# Designing a minibinder against a carboxymuconolactone decarboxylase family protein

The starting design is an 88-residue minibinder whose three helices lie against a largely helical target, a carboxymuconolactone decarboxylase family protein from Actinoplanes (possibly a single domain of it).

Target sequence: METAYGLTRPTFDDARDAVHRVHGPDGPDVWRELAKSAGLTGTEPDAVDRLLPLMTAADPTTRLCAVALQIRITSYDCLAAAHLEIRSQT

Starting design: MKKILKKKLKKFDKFLKKIDKELEKISDKYSSPKNSKEEKAEEGLPKIEKSFKKNKKELEELLKIIIENASDEEKEILKKVIEKVKKI

Backbone model:
Amino acid sequence: METAYGLTRPTFDDARDAVHRVHGPDGPDVWRELAKSAGLTGTEPDAVDRLLPLMTAADPTTRLCAVALQIRITSYDCLAAAHLEIRSQT
Amino acid sequence: MKKILKKKLKKFDKFLKKIDKELEKISDKYSSPKNSKEEKAEEGLPKIEKSFKKNKKELEELLKIIIENASDEEKEILKKVIEKVKKI
């Protein structure tokens, strides 16, 4: 698992787990419709990034998941860019 | 230098975990009313959106610490990363 300064990038599976967690028993149905609407299987390299706009447009509970995931993705991407630049100079 | 960076990274990790705890507050585990989960989500949205703004500031500070320990060439590259953070 790749890290940047101790952070890992959230995955499509992390998004699924978050939706299941906050929706409880409804989680599988909510997730199925979300993934179906996005046309994603989770194997795509940008799967979670393509999913987030659909989560943001969904119900308020799913939107909270999207905002939290976006915070982690943004944090990772910025720190990973910094890490990569420093390593490439050595 | 590494001790200061490690301390800031640990604080940043705790901040991210606090956001996860805000999500746990909307768990439907013991909700009785039909609207309770949606009401908690609507109350939580402004708090999490405010946390996103704070995340931007904390990230800028963390990058500045990284840049302080970088070579002059690395500093110019890292300044571009910081500018990207400001535009988020």

The binder's first two helices flank the target helix that runs from Pro60 onward, meeting its Leu64, Val67 and Ile71 with mostly nonpolar side chains. The third follows the same helix toward Ile86, and binder Asp20 forms a salt bridge with target Arg72.

All structures and outcomes here are computed predictions, plausible but untested by experiment. Every substitution is in the binder, and each mutant is compared with the working design, the best one so far.

## Glu24 to Val and Phe52 to Tyr

Problem: What follows when Glu24 in helix 1 becomes Val and Phe52 in helix 2 becomes Tyr?

Solution: The calculation disfavors the pair. Originally Glu24 grazes target Arg21 and Phe52 rests on target Ile71. The mutant cannot be placed reliably, so its contacts are unknown, and neither the lost charge nor the added hydroxyl can be singled out.

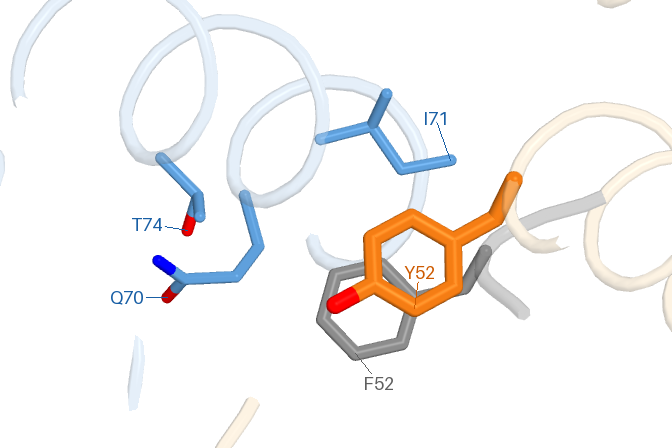
Phe52 to Tyr, with the old side chain in gray, the new in orange, and target Gln70, Ile71 and Thr74 in blue. Only one of the repeated predictions is pictured each time, with dashes for its possible hydrogen bonds; some don't hold up in repeat predictions, and the text doesn't count them.

## Ser36 to Pro

Problem: How does Ser36 to Pro, in helix 2, fare?

Solution: It is expected to reduce affinity. Ser36 has no lasting contact with the target, yet the mutant's placement becomes uncertain. Proline lacks a backbone NH and may distort this end of the helix.

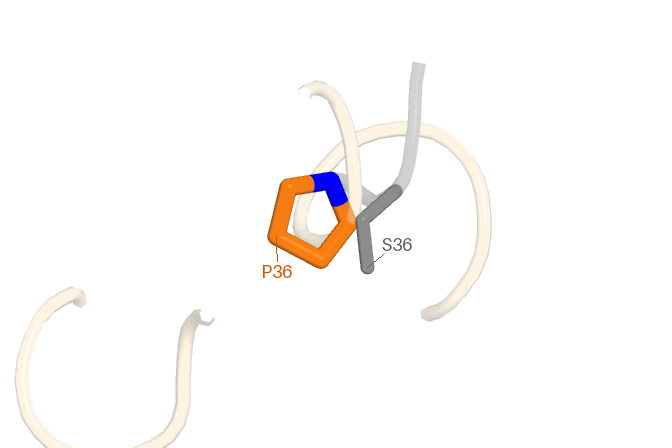
Ser36 to Pro, with no target residue near enough to draw.

## Glu24 to Asp

Problem: What does shortening Glu24 to Asp in helix 1 do?

Solution: Predicted affinity is about the same. Asp24 turns a glancing contact with target Arg21 into a salt bridge, but such pairs often gain little when they compete with water. The starting design remains the working design.

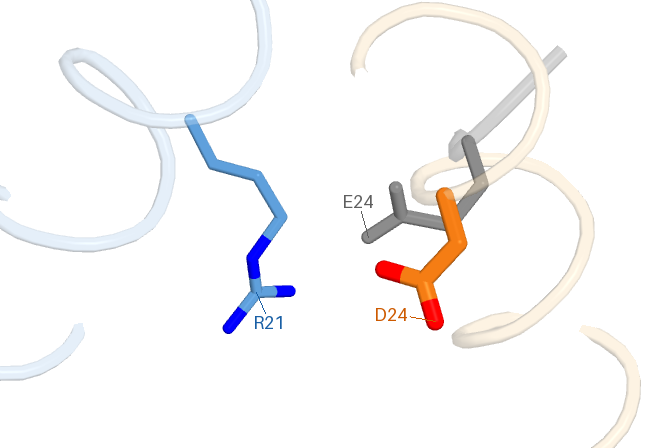
Glu24 to Asp beside target Arg21.

## Ile48 to Leu and Phe52 to Lys

Problem: What is the effect of Ile48 to Leu with Phe52 to Lys, both in helix 2?

Solution: Together they are expected to enhance affinity greatly, and both enter the working design. Leu48 keeps the contacts with target Leu64 and Val67 and adds Ala68. Lys52 touches target Val67 as well as Ile71. Leucine suits helices, and lysine can lay its carbon chain over a nonpolar patch while its charge stays in water. Either or both may account for the gain.

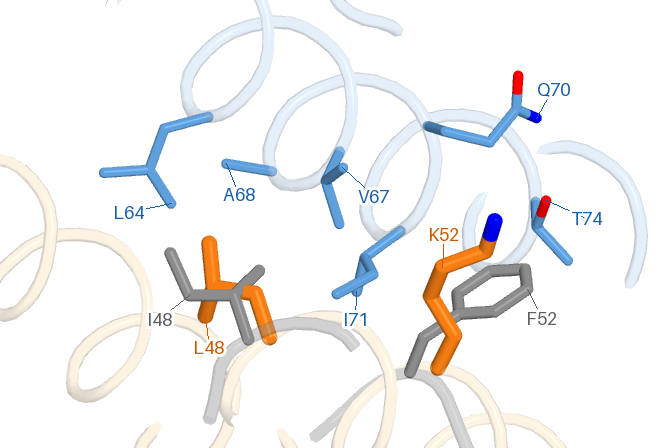
Ile48 to Leu and Phe52 to Lys near target Leu64, Val67, Ala68 and Ile71.

## Ile26 to Phe

Problem: How does the design respond to Ile26 to Phe in helix 1?

Solution: The calculation favors it, and Phe26 is carried forward. Ile26 touches target Val22 and Leu64, while Phe26 keeps only Leu64. Elsewhere, binder Phe12 reaches target Leu79, binder Ser31 meets target Pro25, and binder Lys37 forms a salt bridge with target Asp26, although binder Lys52 leaves target Val67. A longer side chain without isoleucine's branch near the backbone may seat this region better.

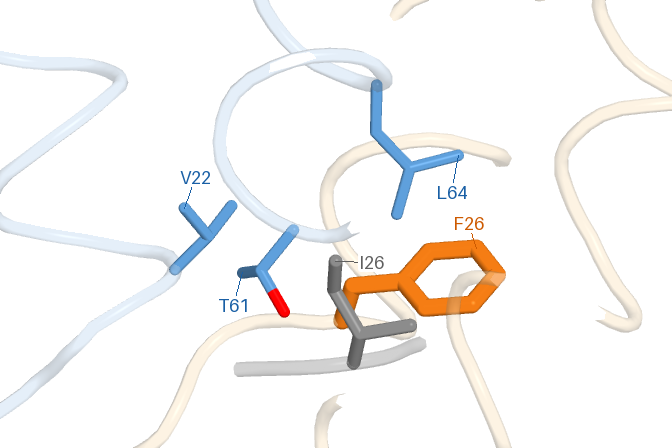
Ile26 to Phe among target Val22, Thr61 and Leu64.

## Asp28 to Glu and Leu62 to Val

Problem: What happens with Asp28 to Glu in the first loop and Leu62 to Val in helix 2?

Solution: Affinity is expected to fall. Glu28 keeps the backbone hydrogen bond to target Arg21 but shifts from target His23 and Gly24 to Gly24 and Pro25. Binder Lys37 loses its salt bridge, and the shorter Val62 only skims target Leu79, where Leu62 sits snugly. Either the loop shift or the thinner packing could be responsible.

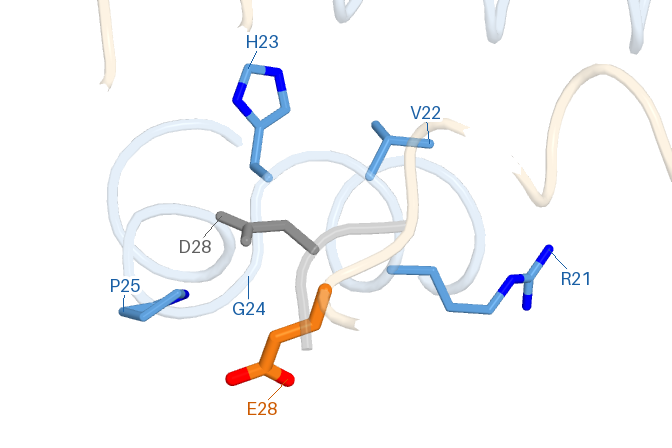
Asp28 to Glu beside target Arg21 through Pro25.

## Lys17 to Asn and Ala41 to Gln

Problem: How do Lys17 to Asn in helix 1 and Ala41 to Gln in helix 2 fare together?

Solution: They are strongly disfavored by the calculation. Asn17 hydrogen bonds to target Arg72, which Lys17 hardly reaches. Gln41 hydrogen bonds to target Thr61 but gives up the close fit of Ala41 against target Pro60, Thr61 and Leu64. The new bonds may not repay that lost packing, though this mutant cannot separate the substitutions.

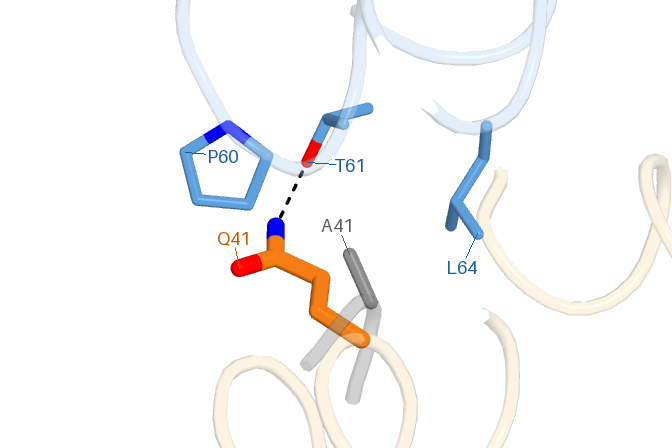
Ala41 to Gln facing target Pro60, Thr61 and Leu64.

## Leu5 to Met and Lys34 to Met

Problem: What results from Leu5 to Met in helix 1 and Lys34 to Met in helix 2?

Solution: A large drop in affinity is expected. Met5 loses the faint contact of Leu5 with target Tyr5, and position 34 stays off the target either way. Binder Phe12, Asp28 and Ser31 also lose contacts, but these modest changes do not clearly explain so large a drop.

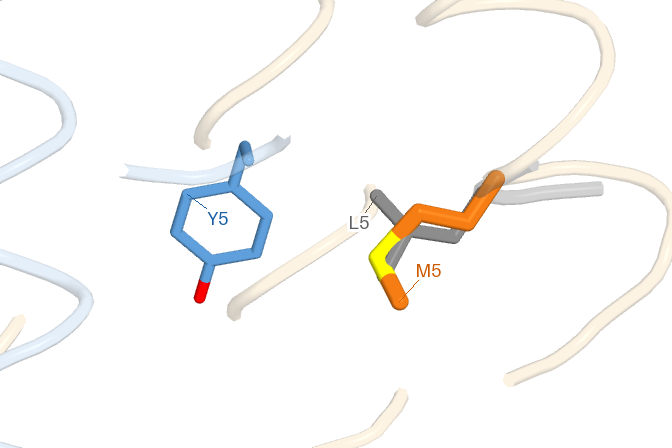
Leu5 to Met near target Tyr5.

## Asn55 to Gln and Glu74 to Gln

Problem: What do Asn55 to Gln in helix 2 and Glu74 to Gln in helix 3 do?

Solution: This pair is expected to enhance affinity and joins the working design. Like Asn55, Gln55 lies against target Ile71 and hydrogen bonds to target Ser75, but its longer reach adds bonds to target Thr74 and the Ile71 backbone. Glu74 rests against target Ile86 and Gln89, whereas Gln74 lies along Glu85 and Gln89, bonding to the former's backbone and to the latter. An amide can donate hydrogen bonds and avoids repelling target Glu85. Each substitution's share is unknown.

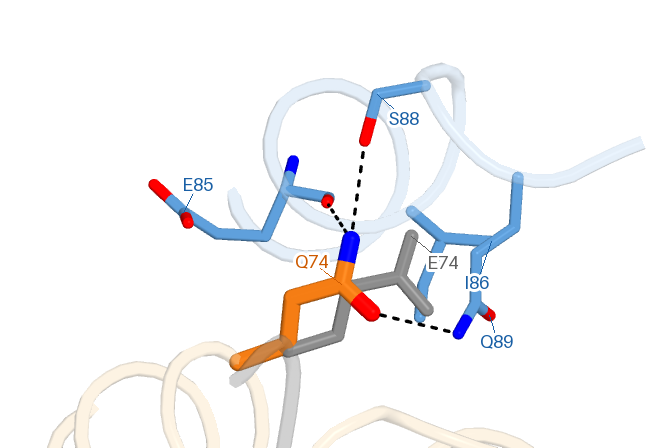
Glu74 to Gln near target Glu85, Ile86, Ser88 and Gln89.

## Lys29 to Gln

Problem: What comes of Lys29 to Gln in the first loop?

Solution: The calculation has no real preference, so Lys29 stays. Its slight contact with target Pro25 disappears, as do the links from binder Asp28 to target Arg21 and binder Ser31 to target Pro25. These loop contacts appear dispensable.

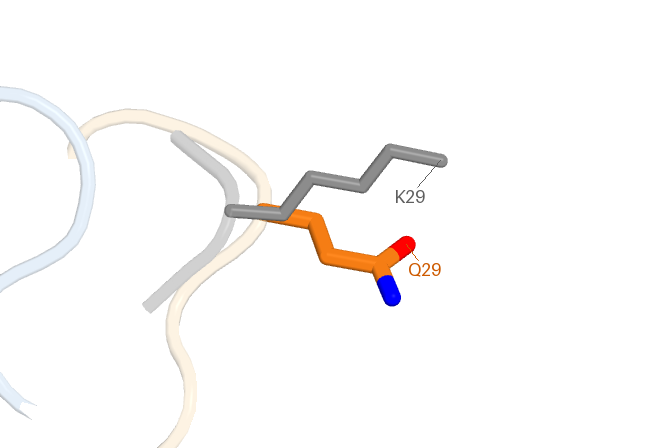
Lys29 to Gln, with no target residue within drawing range.

## Glu38 to Asp and Glu43 to Met

Problem: How is the design affected by Glu38 to Asp and Glu43 to Met in helix 2?

Solution: The mutant is expected to reduce affinity sharply. Glu38 leans on target Pro60 despite the like charge of nearby target Asp59, while Glu43 makes no stable contact. No dependable placement emerges for the mutant. Aspartate keeps the charge but is shorter and less suited to helices, which might contribute, though Met43 cannot be excluded.

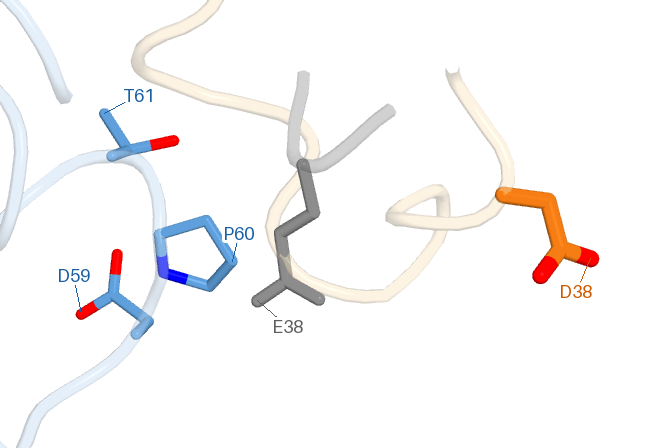
Glu38 to Asp, overlaid on the working design's pose, near target Asp59, Pro60 and Thr61.

## Ala41 to Gln

Problem: What does Ala41 to Gln do by itself?

Solution: The calculation strongly disfavors it. Ala41 nestles against target Pro60, Thr61 and Leu64, and with glutamine the binder has no convincing placement. This substitution is enough for a large predicted loss, probably because the site has little room for a long polar side chain.

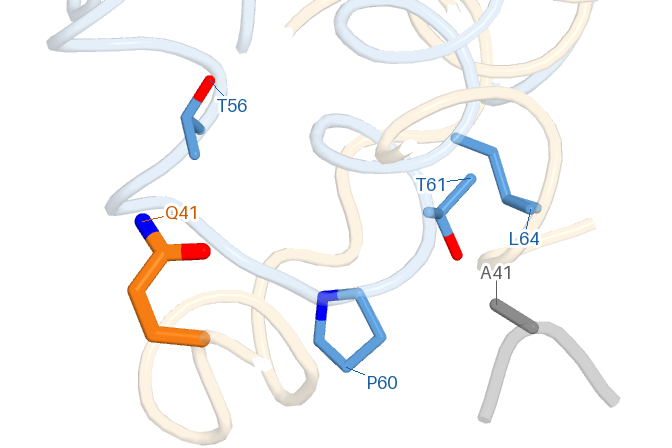
Ala41 to Gln, overlaid on the working design's pose, near target Thr56, Pro60, Thr61 and Leu64.

## Leu45 to Phe

Problem: What is the outcome of Leu45 to Phe in helix 2?

Solution: Much lower affinity is expected. Both side chains touch target Pro60, Arg63 and Leu64, so their partners do not explain the result. Binder Leu23 leaves target Val22 and some loop contacts lapse, hinting that the bulkier ring nudges the binder out of position.

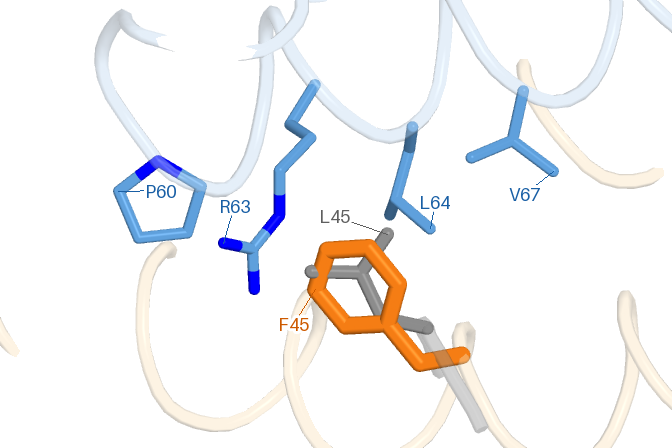
Leu45 to Phe against target Pro60, Arg63, Leu64 and Val67.

## Leu48 to Phe and Gln55 to Lys

Problem: How do Leu48 to Phe and Gln55 to Lys, both in helix 2, perform?

Solution: The pair is heavily disfavored by the calculation. Leu48 fits against target Leu64 and Val67, and Gln55 bonds to target Ile71, Thr74 and Ser75, but the mutant's placement is unreliable. The ring may crowd its site, or lysine, which cannot accept hydrogen bonds through its side chain, may replace the amide poorly.

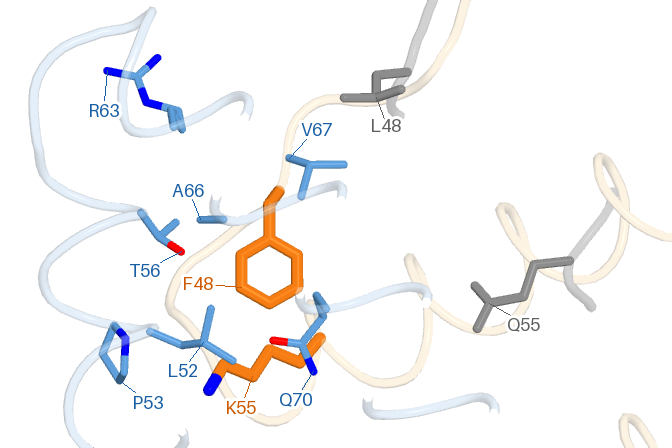
Leu48 to Phe and Gln55 to Lys, overlaid on the working design's pose, with target residues including Arg63, Ala66, Val67 and Gln70.

## Asp13 to Gln

Problem: What follows from Asp13 to Gln in helix 1?

Solution: Little change in affinity is expected, and Asp13 is retained. It has no lasting target contact, and Gln13 only brushes target Tyr5, Gly6 and Leu7, probably too lightly to matter. Binder Gln74 loses its bond to target Gln89 without evident cost.

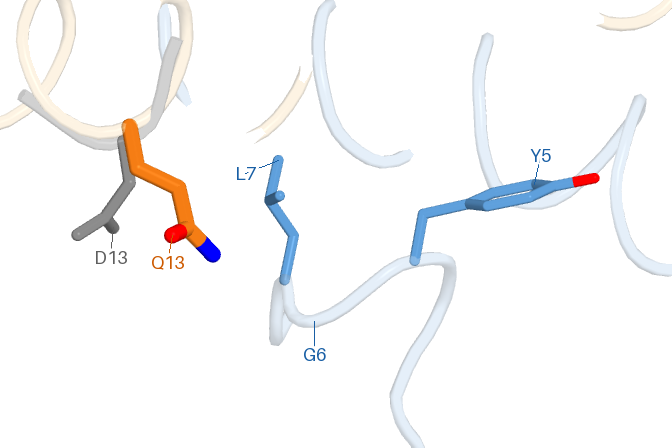
Asp13 to Gln near target Tyr5, Gly6 and Leu7.

## Glu24 to Asp

Problem: How does Glu24 to Asp fare in the current working design?

Solution: The calculation is again indifferent, so Glu24 stays. Here both acids form a salt bridge with target Arg21, which suggests that either length serves.

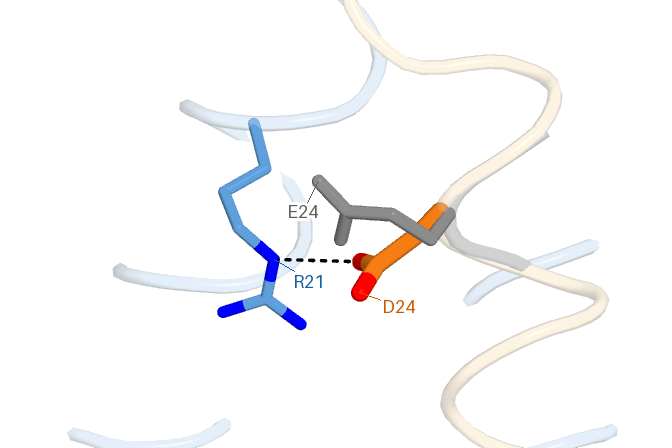
Glu24 to Asp next to target Arg21.

## Phe15 to Arg and Ser51 to Glu

Problem: What happens with Phe15 to Arg in helix 1 and Ser51 to Glu in helix 2?

Solution: These substitutions are expected to reduce affinity. Both original residues lightly touch target Ile71, and neither replacement does. Binder Ile19 also leaves it, and binder Gln55 loses its bonds to target Thr74 and the Ile71 backbone. Added charge around this nonpolar spot may unsettle its neighbors.

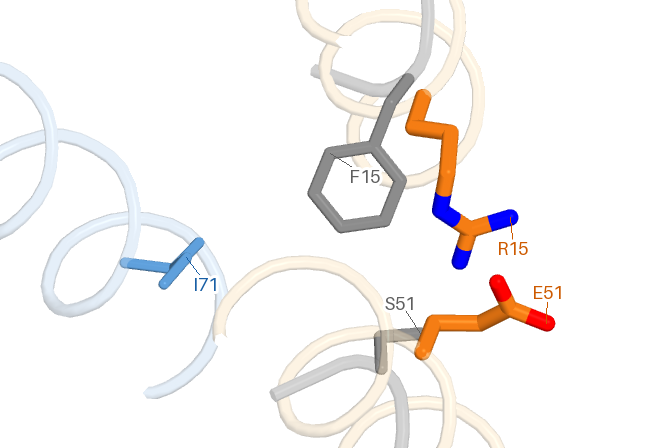
Phe15 to Arg and Ser51 to Glu near target Ile71.

## Phe26 to Met

Problem: What is the effect of Phe26 to Met in helix 1?

Solution: Predicted affinity holds roughly level, and Phe26 remains. Met26 keeps target Leu64 and adds Val22 and Thr61, while some loop contacts lapse. Like phenylalanine, methionine is long, nonpolar and unbranched near the backbone, which may be what this site prefers.

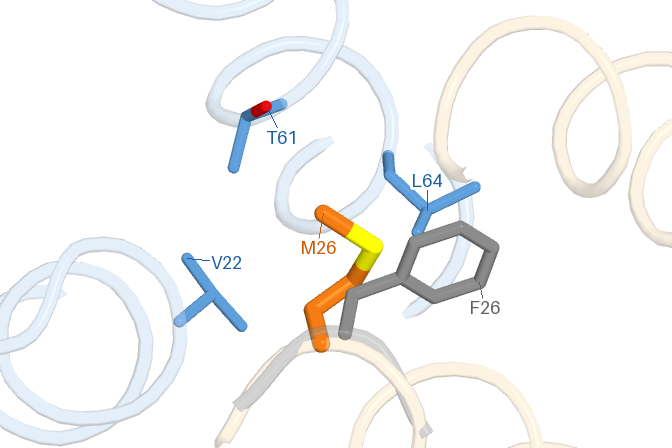
Phe26 to Met among target Val22, Thr61 and Leu64.

## The resulting design

The best design carries Ile26 to Phe, Ile48 to Leu, Phe52 to Lys, Asn55 to Gln and Glu74 to Gln. The calculation favors it strongly over the start and places its interface with confidence.

Final design: MKKILKKKLKKFDKFLKKIDKELEKFSDKYSSPKNSKEEKAEEGLPKLEKSKKKQKKELEELLKIIIENASDEQKEILKKVIEKVKKI

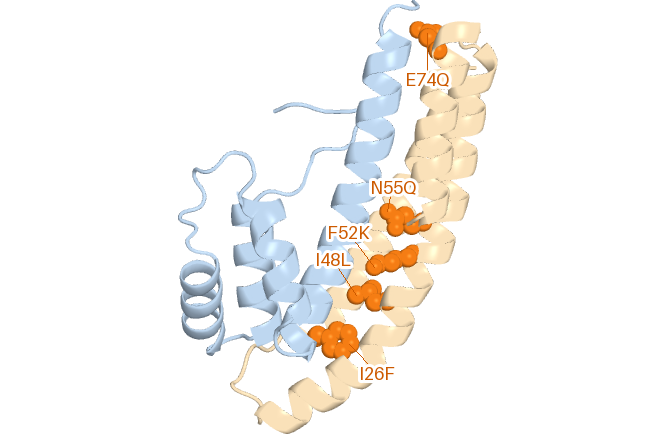
The whole final complex, with the target in pale blue, the binder in pale orange and the side chains that differ from the start as orange spheres.

## What this target wants from a binder

The predictions favor closely fitted nonpolar side chains along target Pro60, Leu64, Val67 and Ile71. On the binder, that means a small Ala41, leucines at 45 and 48, and Phe or Met at 26, with Lys52 favored alongside Leu48. Binder Leu16, Ile19 and Leu23 line the other flank, and Leu59 and Leu62 cover target Leu79, though none of these is tested alone.

Where the target turns polar, the calculation favors glutamines at binder positions 55 and 74, tested as a pair, facing target Thr74 and Ser75 and target Glu85 and Gln89 respectively. Either acid at binder position 24 can pair with target Arg21, and positions 13 and 29 tolerate glutamine.

The predictions argue against Gln at binder position 41, Phe at 45 and Pro at 36. Paired substitutions also suggest caution with Phe48, Lys55, a shorter side chain at 38 or 62, and new charges at 15 and 51. An extra hydrogen bond or salt bridge does not by itself ensure higher predicted affinity, so preserve the close fit around target Pro60 and Leu64 first.